# Minibinder design against ribosomal protein uL6

The binder covers a surface made almost entirely of loops on large ribosomal subunit protein uL6 from Candidatus Altarchaeota, where exposed aromatic and aliphatic side chains lie among charged ones. Every structure and binding effect described here comes from computation, not experiment.

Target sequence: MEKKRELEIEVPEGVEVEIVDNQVIVKNDSGQVTRKFSSFHVDMEKKDNRIILSSKASNKRVKSLVGTARGDLSNMIKGVTEGVSYKLKILYSHFPMNVKVQGQNVIIENFIGEKYPRKSRILDGVNVEINGQDITVSGIDKENVAQSAANLEQATKISKLDPRVFQDGIYIVEKDGKQIS

Starting design, a 94-residue minibinder: GESEEERRRRAYRILRPLLVDKREILRRLLRYYRRGYEPEESINQLAHYYKYKFWRRYGRYPTPMEMKVLYDILDREYAKFRRYLARRGLLRGQ

Predicted starting complex, target first:
Amino acid sequence: MEKKRELEIEVPEGVEVEIVDNQVIVKNDSGQVTRKFSSFHVDMEKKDNRIILSSKASNKRVKSLVGTARGDLSNMIKGVTEGVSYKLKILYSHFPMNVKVQGQNVIIENFIGEKYPRKSRILDGVNVEINGQDITVSGIDKENVAQSAANLEQATKISKLDPRVFQDGIYIVEKDGKQIS
Amino acid sequence: GESEEERRRRAYRILRPLLVDKREILRRLLRYYRRGYEPEESINQLAHYYKYKFWRRYGRYPTPMEMKVLYDILDREYAKFRRYLARRGLLRGQ
Repeated sequence: MEKKRELEIEVPEGVEVEIVDNQVIVKNDSGQVTRKFSSFHVDMEKKDNRIILSSKASNKRVKSLVGTARGDLSNMIKGVTEGVSYKLKILYSHFPMNVKVQGQNVIIENFIGEKYPRKSRILDGVNVEINGQDITVSGIDKENVAQSAANLEQATKISKLDPRVFQDGIYIVEKDGKQIS
Repeated sequence: GESEEERRRRAYRILRPLLVDKREILRRLLRYYRRGYEPEESINQLAHYYKYKFWRRYGRYPTPMEMKVLYDILDREYAKFRRYLARRGLLRGQ
């Protein structure tokens, strides 16, 4: 017999969680993160120092959305308390790449000899630090940090018409302290 | 040593065989324009194509001067392309 799913997550001291309509806001002294959730499928209720998440239906898809929502909320709490950090590597063989932050963009010069620079958008609340060939993308909002890092990888993608010889680019090598291959 | 103008002339001679087919340039620029590429994106993309042809023909990457001359040529071709679009009423207002 299928039952509705219920999960809970503990809210650490110093962290405030607000639930307004279809949005959840997680905040502390460091700042705040806001996300929409599927209020049609998932109920969120604040009780003391916990958030109770429950499915509005018992089918497998809606129950999995509760798990996703709990994971998202856990990431938001971790983000405001510990921060989020992605690391990237600048790789080139023949044309030295010059990478710099300018306003809300990362400017990528001389990528594979290109005269006109490429630009990568930095989302709100995200900090980009460049040290030699290492780039650190950090902030409290995991979604914005991850997207800003992905924008850098995407900005240096080589056209399908390029020979397989060119492997230059900017590549994510570490997500939130965990190395990737 | 060799003057900058001499280096430019030598780069031009090396690049010339790759750039003789002006209809190919126009066809590629039309393709990029239809895809919504900005002018600088179009020029970079075209330059990437000719870097590939350069590599195939000479077995090496272009030098900085060769890249500079390539872009000088392609910038001029893009200017001709914009005039072509204007005469045909095809400019999108960018």

At the start, the binder's helices 3 and 4 meet the target's I112–Y116 loop. Helix 3 also reaches P163 and V165, and the binder loop joining the two helices touches H94 and F166. Throughout, residues numbered 75 or lower belong to the binder, and those numbered 93 or higher to the target. Each variant is built on the incumbent, the best design so far, and compared with it.

## I43L/D75I

Binder I43, on helix 3, rests against target Y116. D75, on helix 4, hydrogen-bonds to that tyrosine and forms a salt bridge with K115. Together the mutations are expected to hurt binding, and the starting design remains the incumbent. The variant has no reliable pose. Isoleucine cannot make either of the aspartate's polar contacts, a plausible cost, though this comparison cannot separate the two mutations.

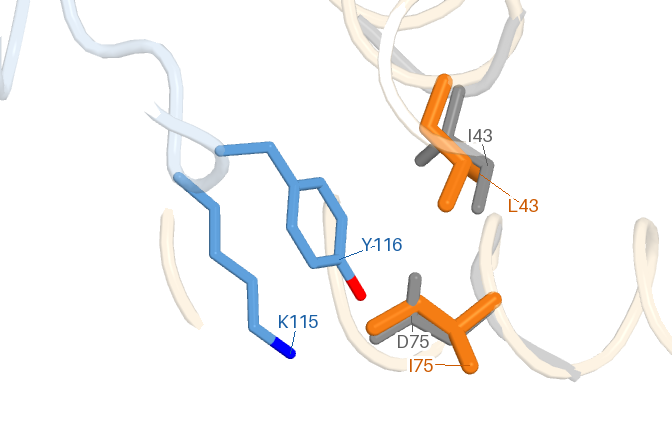
D75I and I43L laid onto the earlier design's pose near K115 and Y116, with old side chains gray, new ones orange and target residues blue. Each close-up shows one of several predicted models, with close polar atoms joined by dashes; the text counts only contacts that most of the models share.

## E40H/P62A

E40 on helix 3 lies against target Y116, while P62 in the binder's loop only grazes H94 and F95. The pair is predicted to be neutral and is not kept. The model cannot place this variant with confidence, so there are no new contacts to explain the result.

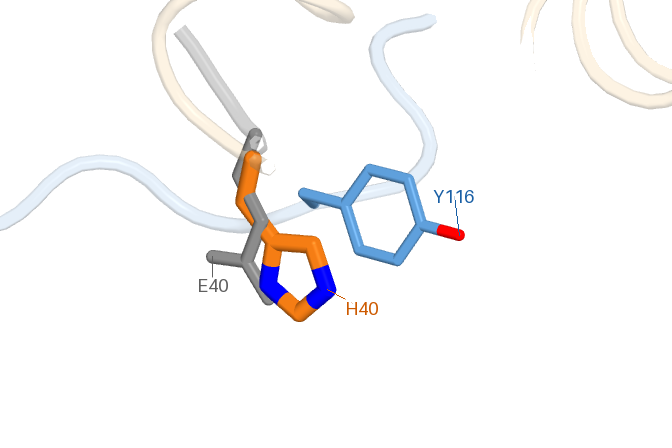
E40H beside target Y116.

## Y71T

From helix 4, Y71 lies across target E114, K115 and Y116 and hydrogen-bonds to the K115 backbone. Threonine here is predicted to be damaging, and the tyrosine stays. No dependable pose emerges. Threonine retains a hydroxyl, but is probably too short to cover the loop as the ring does.

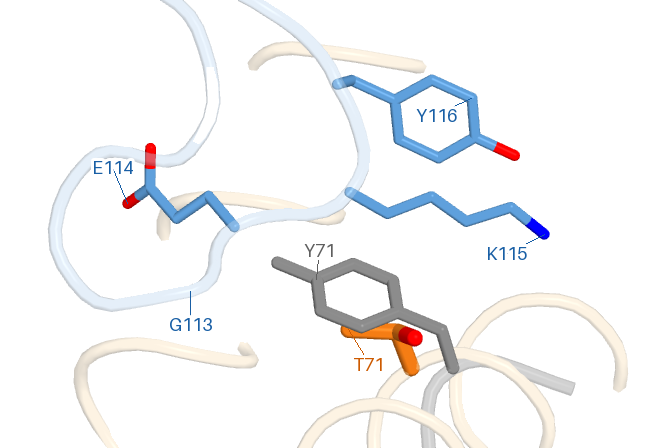
Y71T with target G113, E114, K115 and Y116.

## E40M/Y61F

E40 touches target Y116, and Y61 in the binder's loop leans on H94 and F166. This variant is inferior by the score and is dropped. Both mutations remove polar groups, but with the pose uncertain, the loss cannot be traced to either.

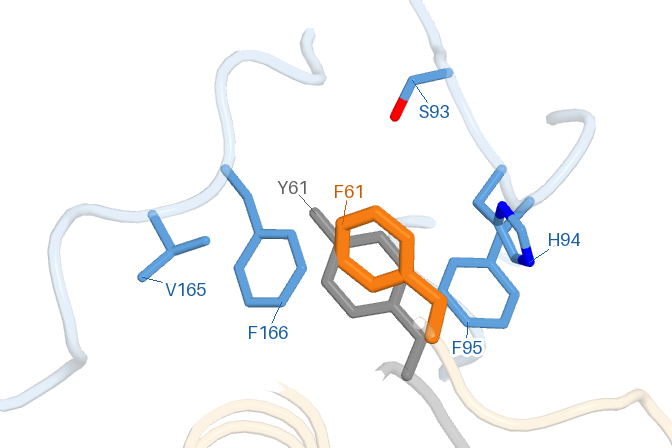
Y61F among target S93, H94, F95, V165 and F166.

## R28M/D75Y

R28, on helix 2, has no lasting contact with the target, whereas D75 engages K115 and Y116. The combination is predicted to be harmful and is set aside. Its placement is unresolved. Trading the carboxylate for a bulky neutral ring is the likelier cause, although R28M could affect the binder's own fold.

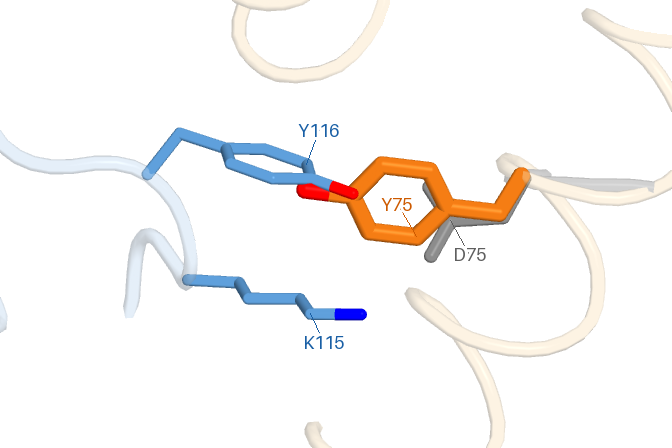
D75Y laid onto the earlier design's pose beside target K115 and Y116.

## N44R/D75Q

N44 on helix 3 sits against target E114 and Y116 and hydrogen-bonds to the Y116 backbone; D75 pairs with K115. The model expects these mutations to hurt, so the incumbent stands. Again there is no trustworthy pose. Arginine may be too long for the backbone hydrogen bond, and glutamine lacks the charge for a salt bridge. All the D75 replacements fare poorly, but each comes with a second mutation.

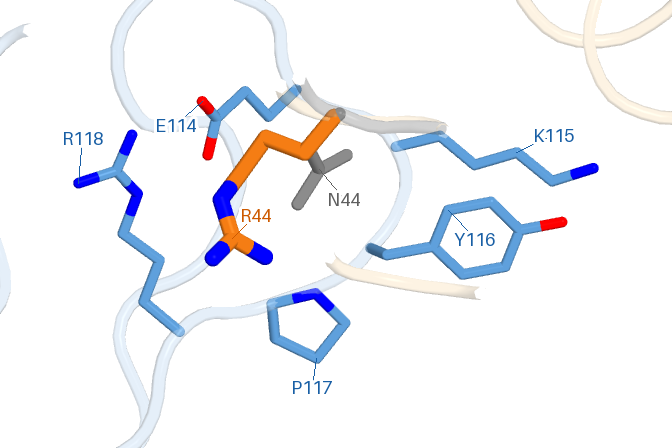
N44R laid onto the earlier design's pose near target residues E114 through R118.

## H48E

H48, on helix 3, contacts only target I112. Glutamate is predicted to be highly advantageous, and this variant becomes the incumbent. E48 keeps the I112 contact, adds I158 and L161, forms a salt bridge with R118 and hydrogen-bonds to the backbone of S159 and K160, although it also comes near the like-charged E114. Removing the histidine ring may let helix 3 settle against the I158–L161 loop. The new contacts alone do not show how much of the gain depends on charge.

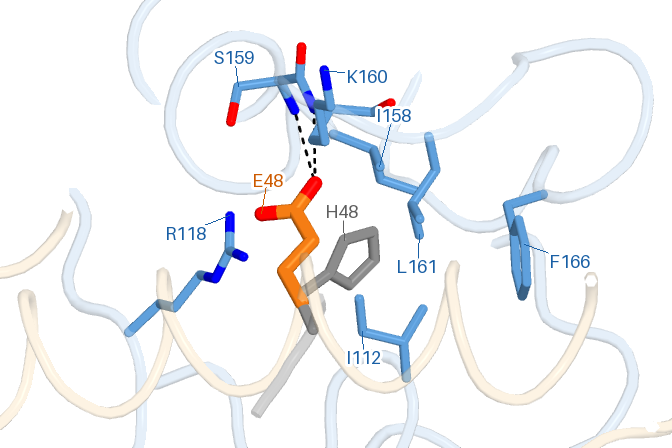
H48E with target I112, R118, the I158–L161 loop and F166.

## Y52M

In the new incumbent, Y52 on helix 3 rests on target L161. Methionine is expected to help and is carried forward alongside H48E. M52 still touches L161 and also reaches D162. A slim, flexible side chain may fit this loop more easily than a rigid ring.

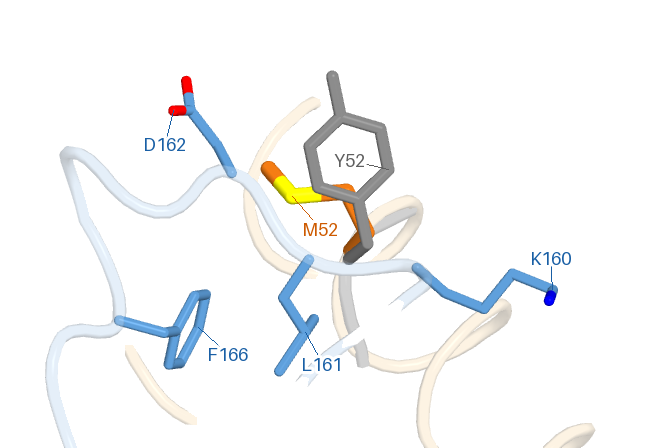
Y52M near target K160, L161, D162 and F166.

## K51L/Y61R

K51 on helix 3 lies against target I112 and hydrogen-bonds to its backbone. Y61 contacts H94, F95 and F166. The double mutant is superior by the score, and both mutations join the incumbent.

L51 gives up the hydrogen bond and packs between I112 and L161, a natural setting for leucine. R61 keeps H94 and F166, hydrogen-bonds to S93 and forms a salt bridge with D168. Elsewhere, binder Y49 gains contact with K160, W55 with F166 and P64 with F95, while Q45 loses a hydrogen bond to S159 and M52 leaves L161 and D162. Better nonpolar packing may underlie the gain, but neither mutation can be credited alone.

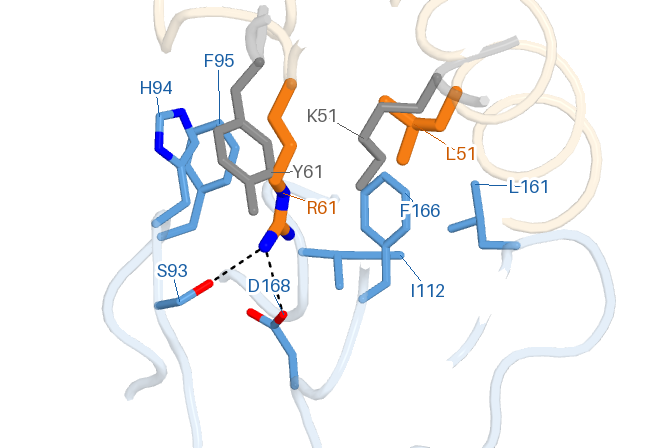
Y61R and K51L with target S93, H94, F95, I112, L161, F166 and D168.

## Y71K

Binder Y71 still spans target E114, K115 and Y116. Lysine is predicted to be severely deleterious and is rejected. The model finds no convincing pose. A flexible chain presumably cannot replace the ring's broad face, and its charge may be unwelcome beside K115.

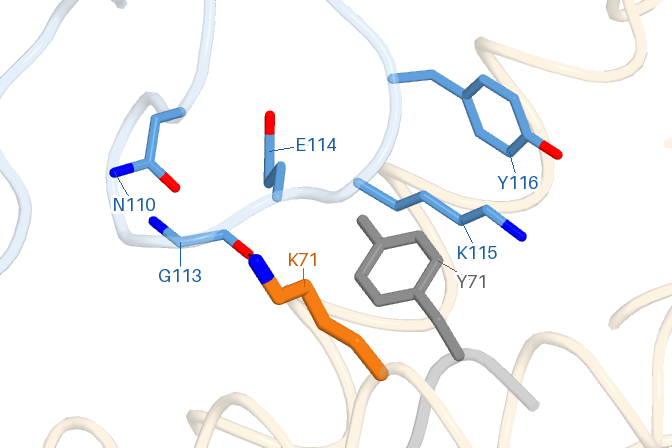
Y71K with target N110 and residues G113 through Y116.

## R28F/Y32W

Both R28 and Y32, on helix 2, only brush target K160. The larger aromatic pair is predicted to be harmless, without improving on the incumbent, and is not adopted. F28 makes no persistent contact and W32 still just skims K160, suggesting that this helix lies too far out to contribute much.

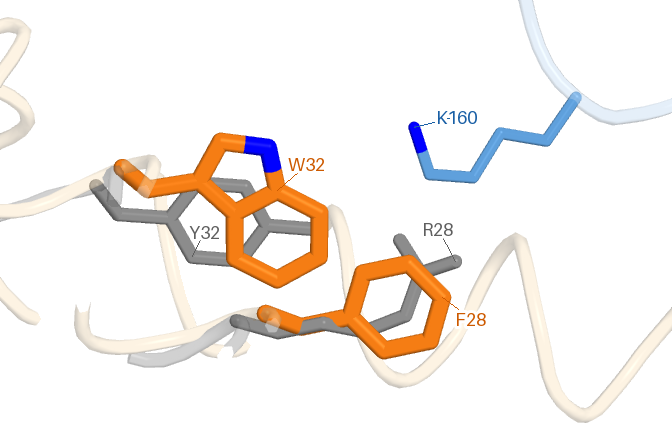
Y32W and R28F near target K160.

## P62S/Y71D

The backbone of binder P62 now hydrogen-bonds to target H94, and Y71 covers E114 through Y116. Changing both is expected to hurt badly, so neither is kept. S62 merely grazes F95, and D71 touches only K115. Binder E48 loses L161, and new contacts from Y32 to K160 and from Q45 and E48 to S159 evidently do not compensate. Given the other results at position 71, the missing ring is the likely cause, though P62S may add to it.

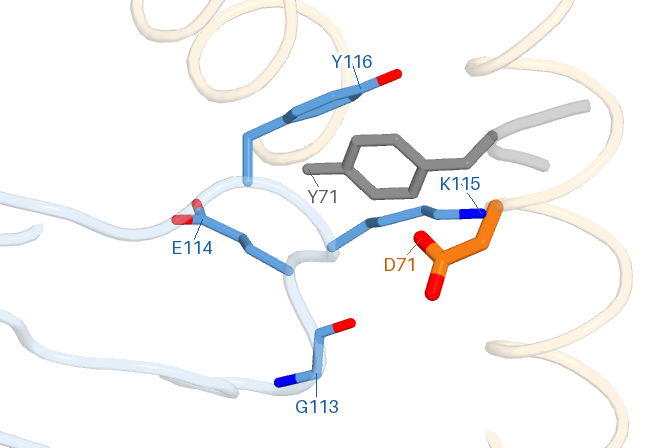
Y71D beside target G113, E114, K115 and Y116.

## N44I/P64F

N44 contacts target E114 and hydrogen-bonds to both it and the Y116 backbone. P64, on helix 4, rests on F95. This variant is far inferior by the score and is discarded. I44 touches E114, Y116 and R118, F64 stays on F95, and binder D75 gains packing against Y116. However, the N44 hydrogen bonds are gone, and E48 loses L161 and its bonds to the S159 and K160 backbone. Isoleucine may leave polar groups unsatisfied and shift helix 3, but the bulk of F64 could also be responsible.

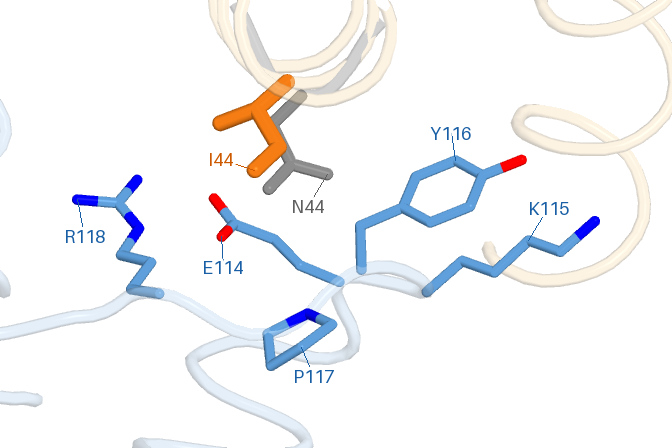
N44I with target residues E114 through R118.

## Y71R

Arginine takes the place of the binder tyrosine lying over target E114, K115 and Y116. The mutation is predicted to be very damaging, and Y71 is retained. No credible pose results. Even a long side chain with a flat tip seems unable to stand in for the neutral aromatic ring.

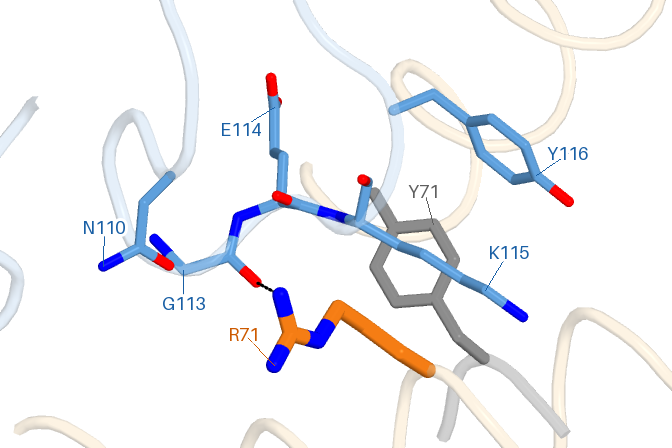
Y71R with target N110 and residues G113 through Y116.

## E40R

E40 has a single target partner, Y116. Reversing its charge is predicted to be tolerated, with no clear gain, so glutamate stays. R40 lies against the same ring, which suggests that this contact depends on side-chain packing more than on charge.

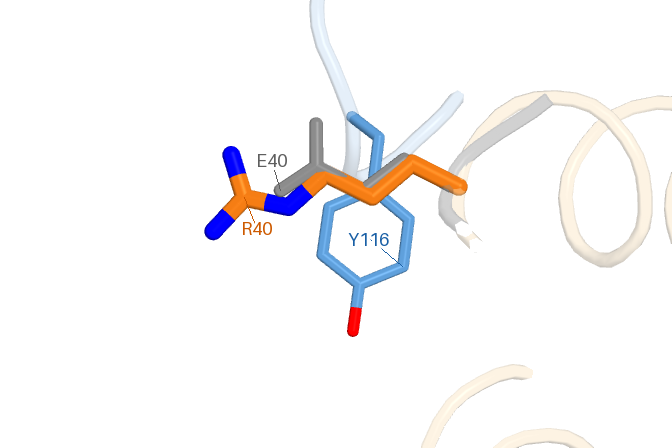
E40R against target Y116.

## I43L

I43, which rests on target Y116, is now mutated alone. Leucine is predicted to be neutral and is not carried forward. L43 keeps the contact, and binder N44 also comes to lie against Y116. Either aliphatic shape appears to fit. This points to D75I as the problem in I43L/D75I, although the background has since changed.

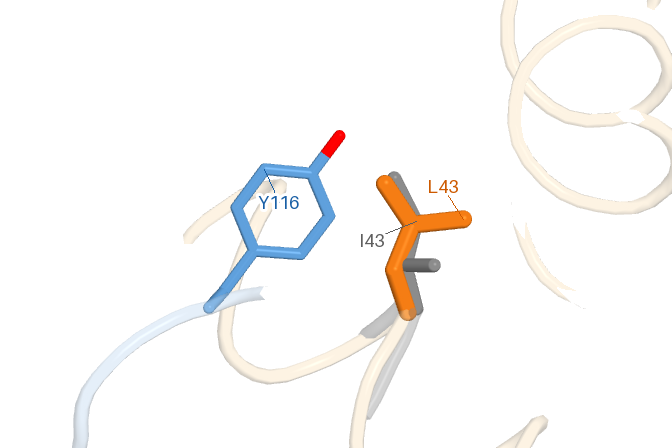
I43L against target Y116.

## E48V

Binder E48 pairs with target R118, touches I158, K160 and L161, and hydrogen-bonds to the S159 and K160 backbone, with E114 nearby. Valine is predicted to be harmless but offers no advantage, and the incumbent is unchanged. V48 packs only against I158 and L161, while binder Q45 and Y49 both lose K160.

The polar network therefore looks dispensable in this background. Its benefit may be offset by the cost of burying a charge near E114, and the large gain from H48E may owe much to removing histidine.

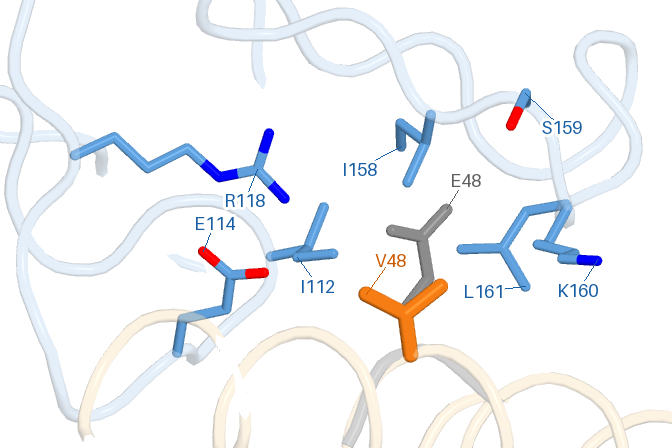
E48V with target I112, E114, R118 and the I158–L161 loop.

## R61Q

R61 bonds to target S93 and D168 and lies against H94 and F166. Glutamine is expected to make little difference, and arginine stays. Q61 keeps H94 and F166 but loses both polar contacts, and binder P64 slips off F95. The salt bridge thus seems to add little, and is unlikely to explain the gain from K51L/Y61R.

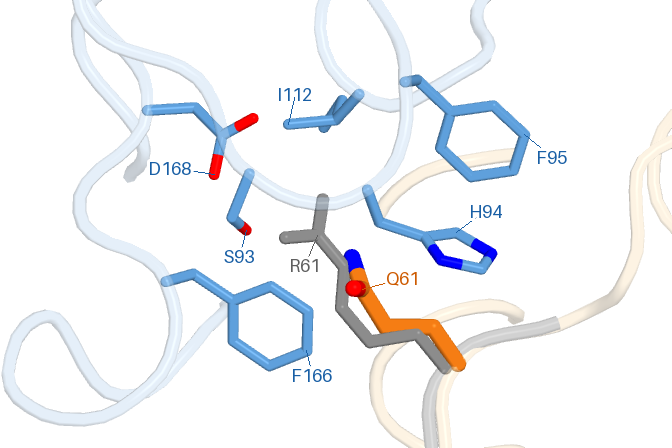
R61Q with target S93, H94, F95, I112, F166 and D168.

## The final design

The best design carries H48E, K51L, Y52M and Y61R. It is far superior to the start by the score, and its interface is modelled with confidence.

Final sequence: GESEEERRRRAYRILRPLLVDKREILRRLLRYYRRGYEPEESINQLAEYYLMKFWRRYGRRPTPMEMKVLYDILDREYAKFRRYLARRGLLRGQ

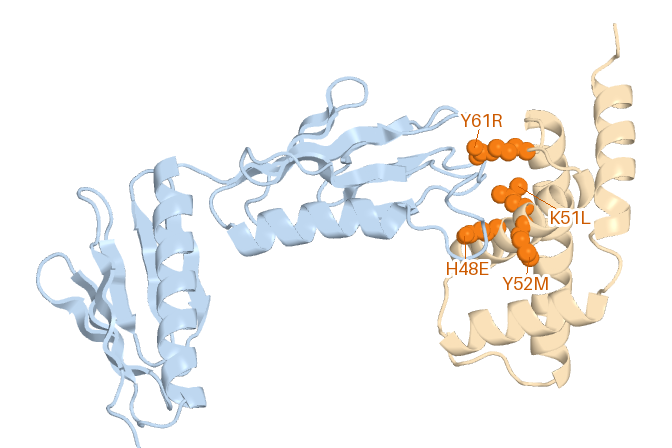
The whole final complex, with the target pale blue, the binder pale orange and side chains that differ from the start as orange spheres.

## What this target wants from a binder

The predictions favor close coverage of the target's E114–Y116 stretch. The clearest preference is for tyrosine at binder position 71: short and charged replacements all fare worse, and other aromatics are untested. Keeping N44 for the Y116 backbone and D75 for K115 is also favored, though that evidence comes only from double mutants. Around the Y116 ring, position 40 accepts glutamate or arginine, and position 43 isoleucine or leucine.

Against the nonpolar patch of target I112, I158 and L161, the predictions favor glutamate over histidine at 48, with valine doing about as well as glutamate. Leucine suits 51, though it is tested only with Y61R. Methionine is preferred to tyrosine at 52, where it finally rests on K160.

On the remaining loops, arginine or glutamine at 61 can cover target H94 and F166. Binder W55 lies on V165 and F166, and P64 and M67 on F95, although none of those three is tested alone.

The predictions argue against losing the ring at 71 or the polar groups at 44 and 75. They show no reward for adding aromatic bulk to helix 2, and give little reason to assume that an extra salt bridge will strengthen binding.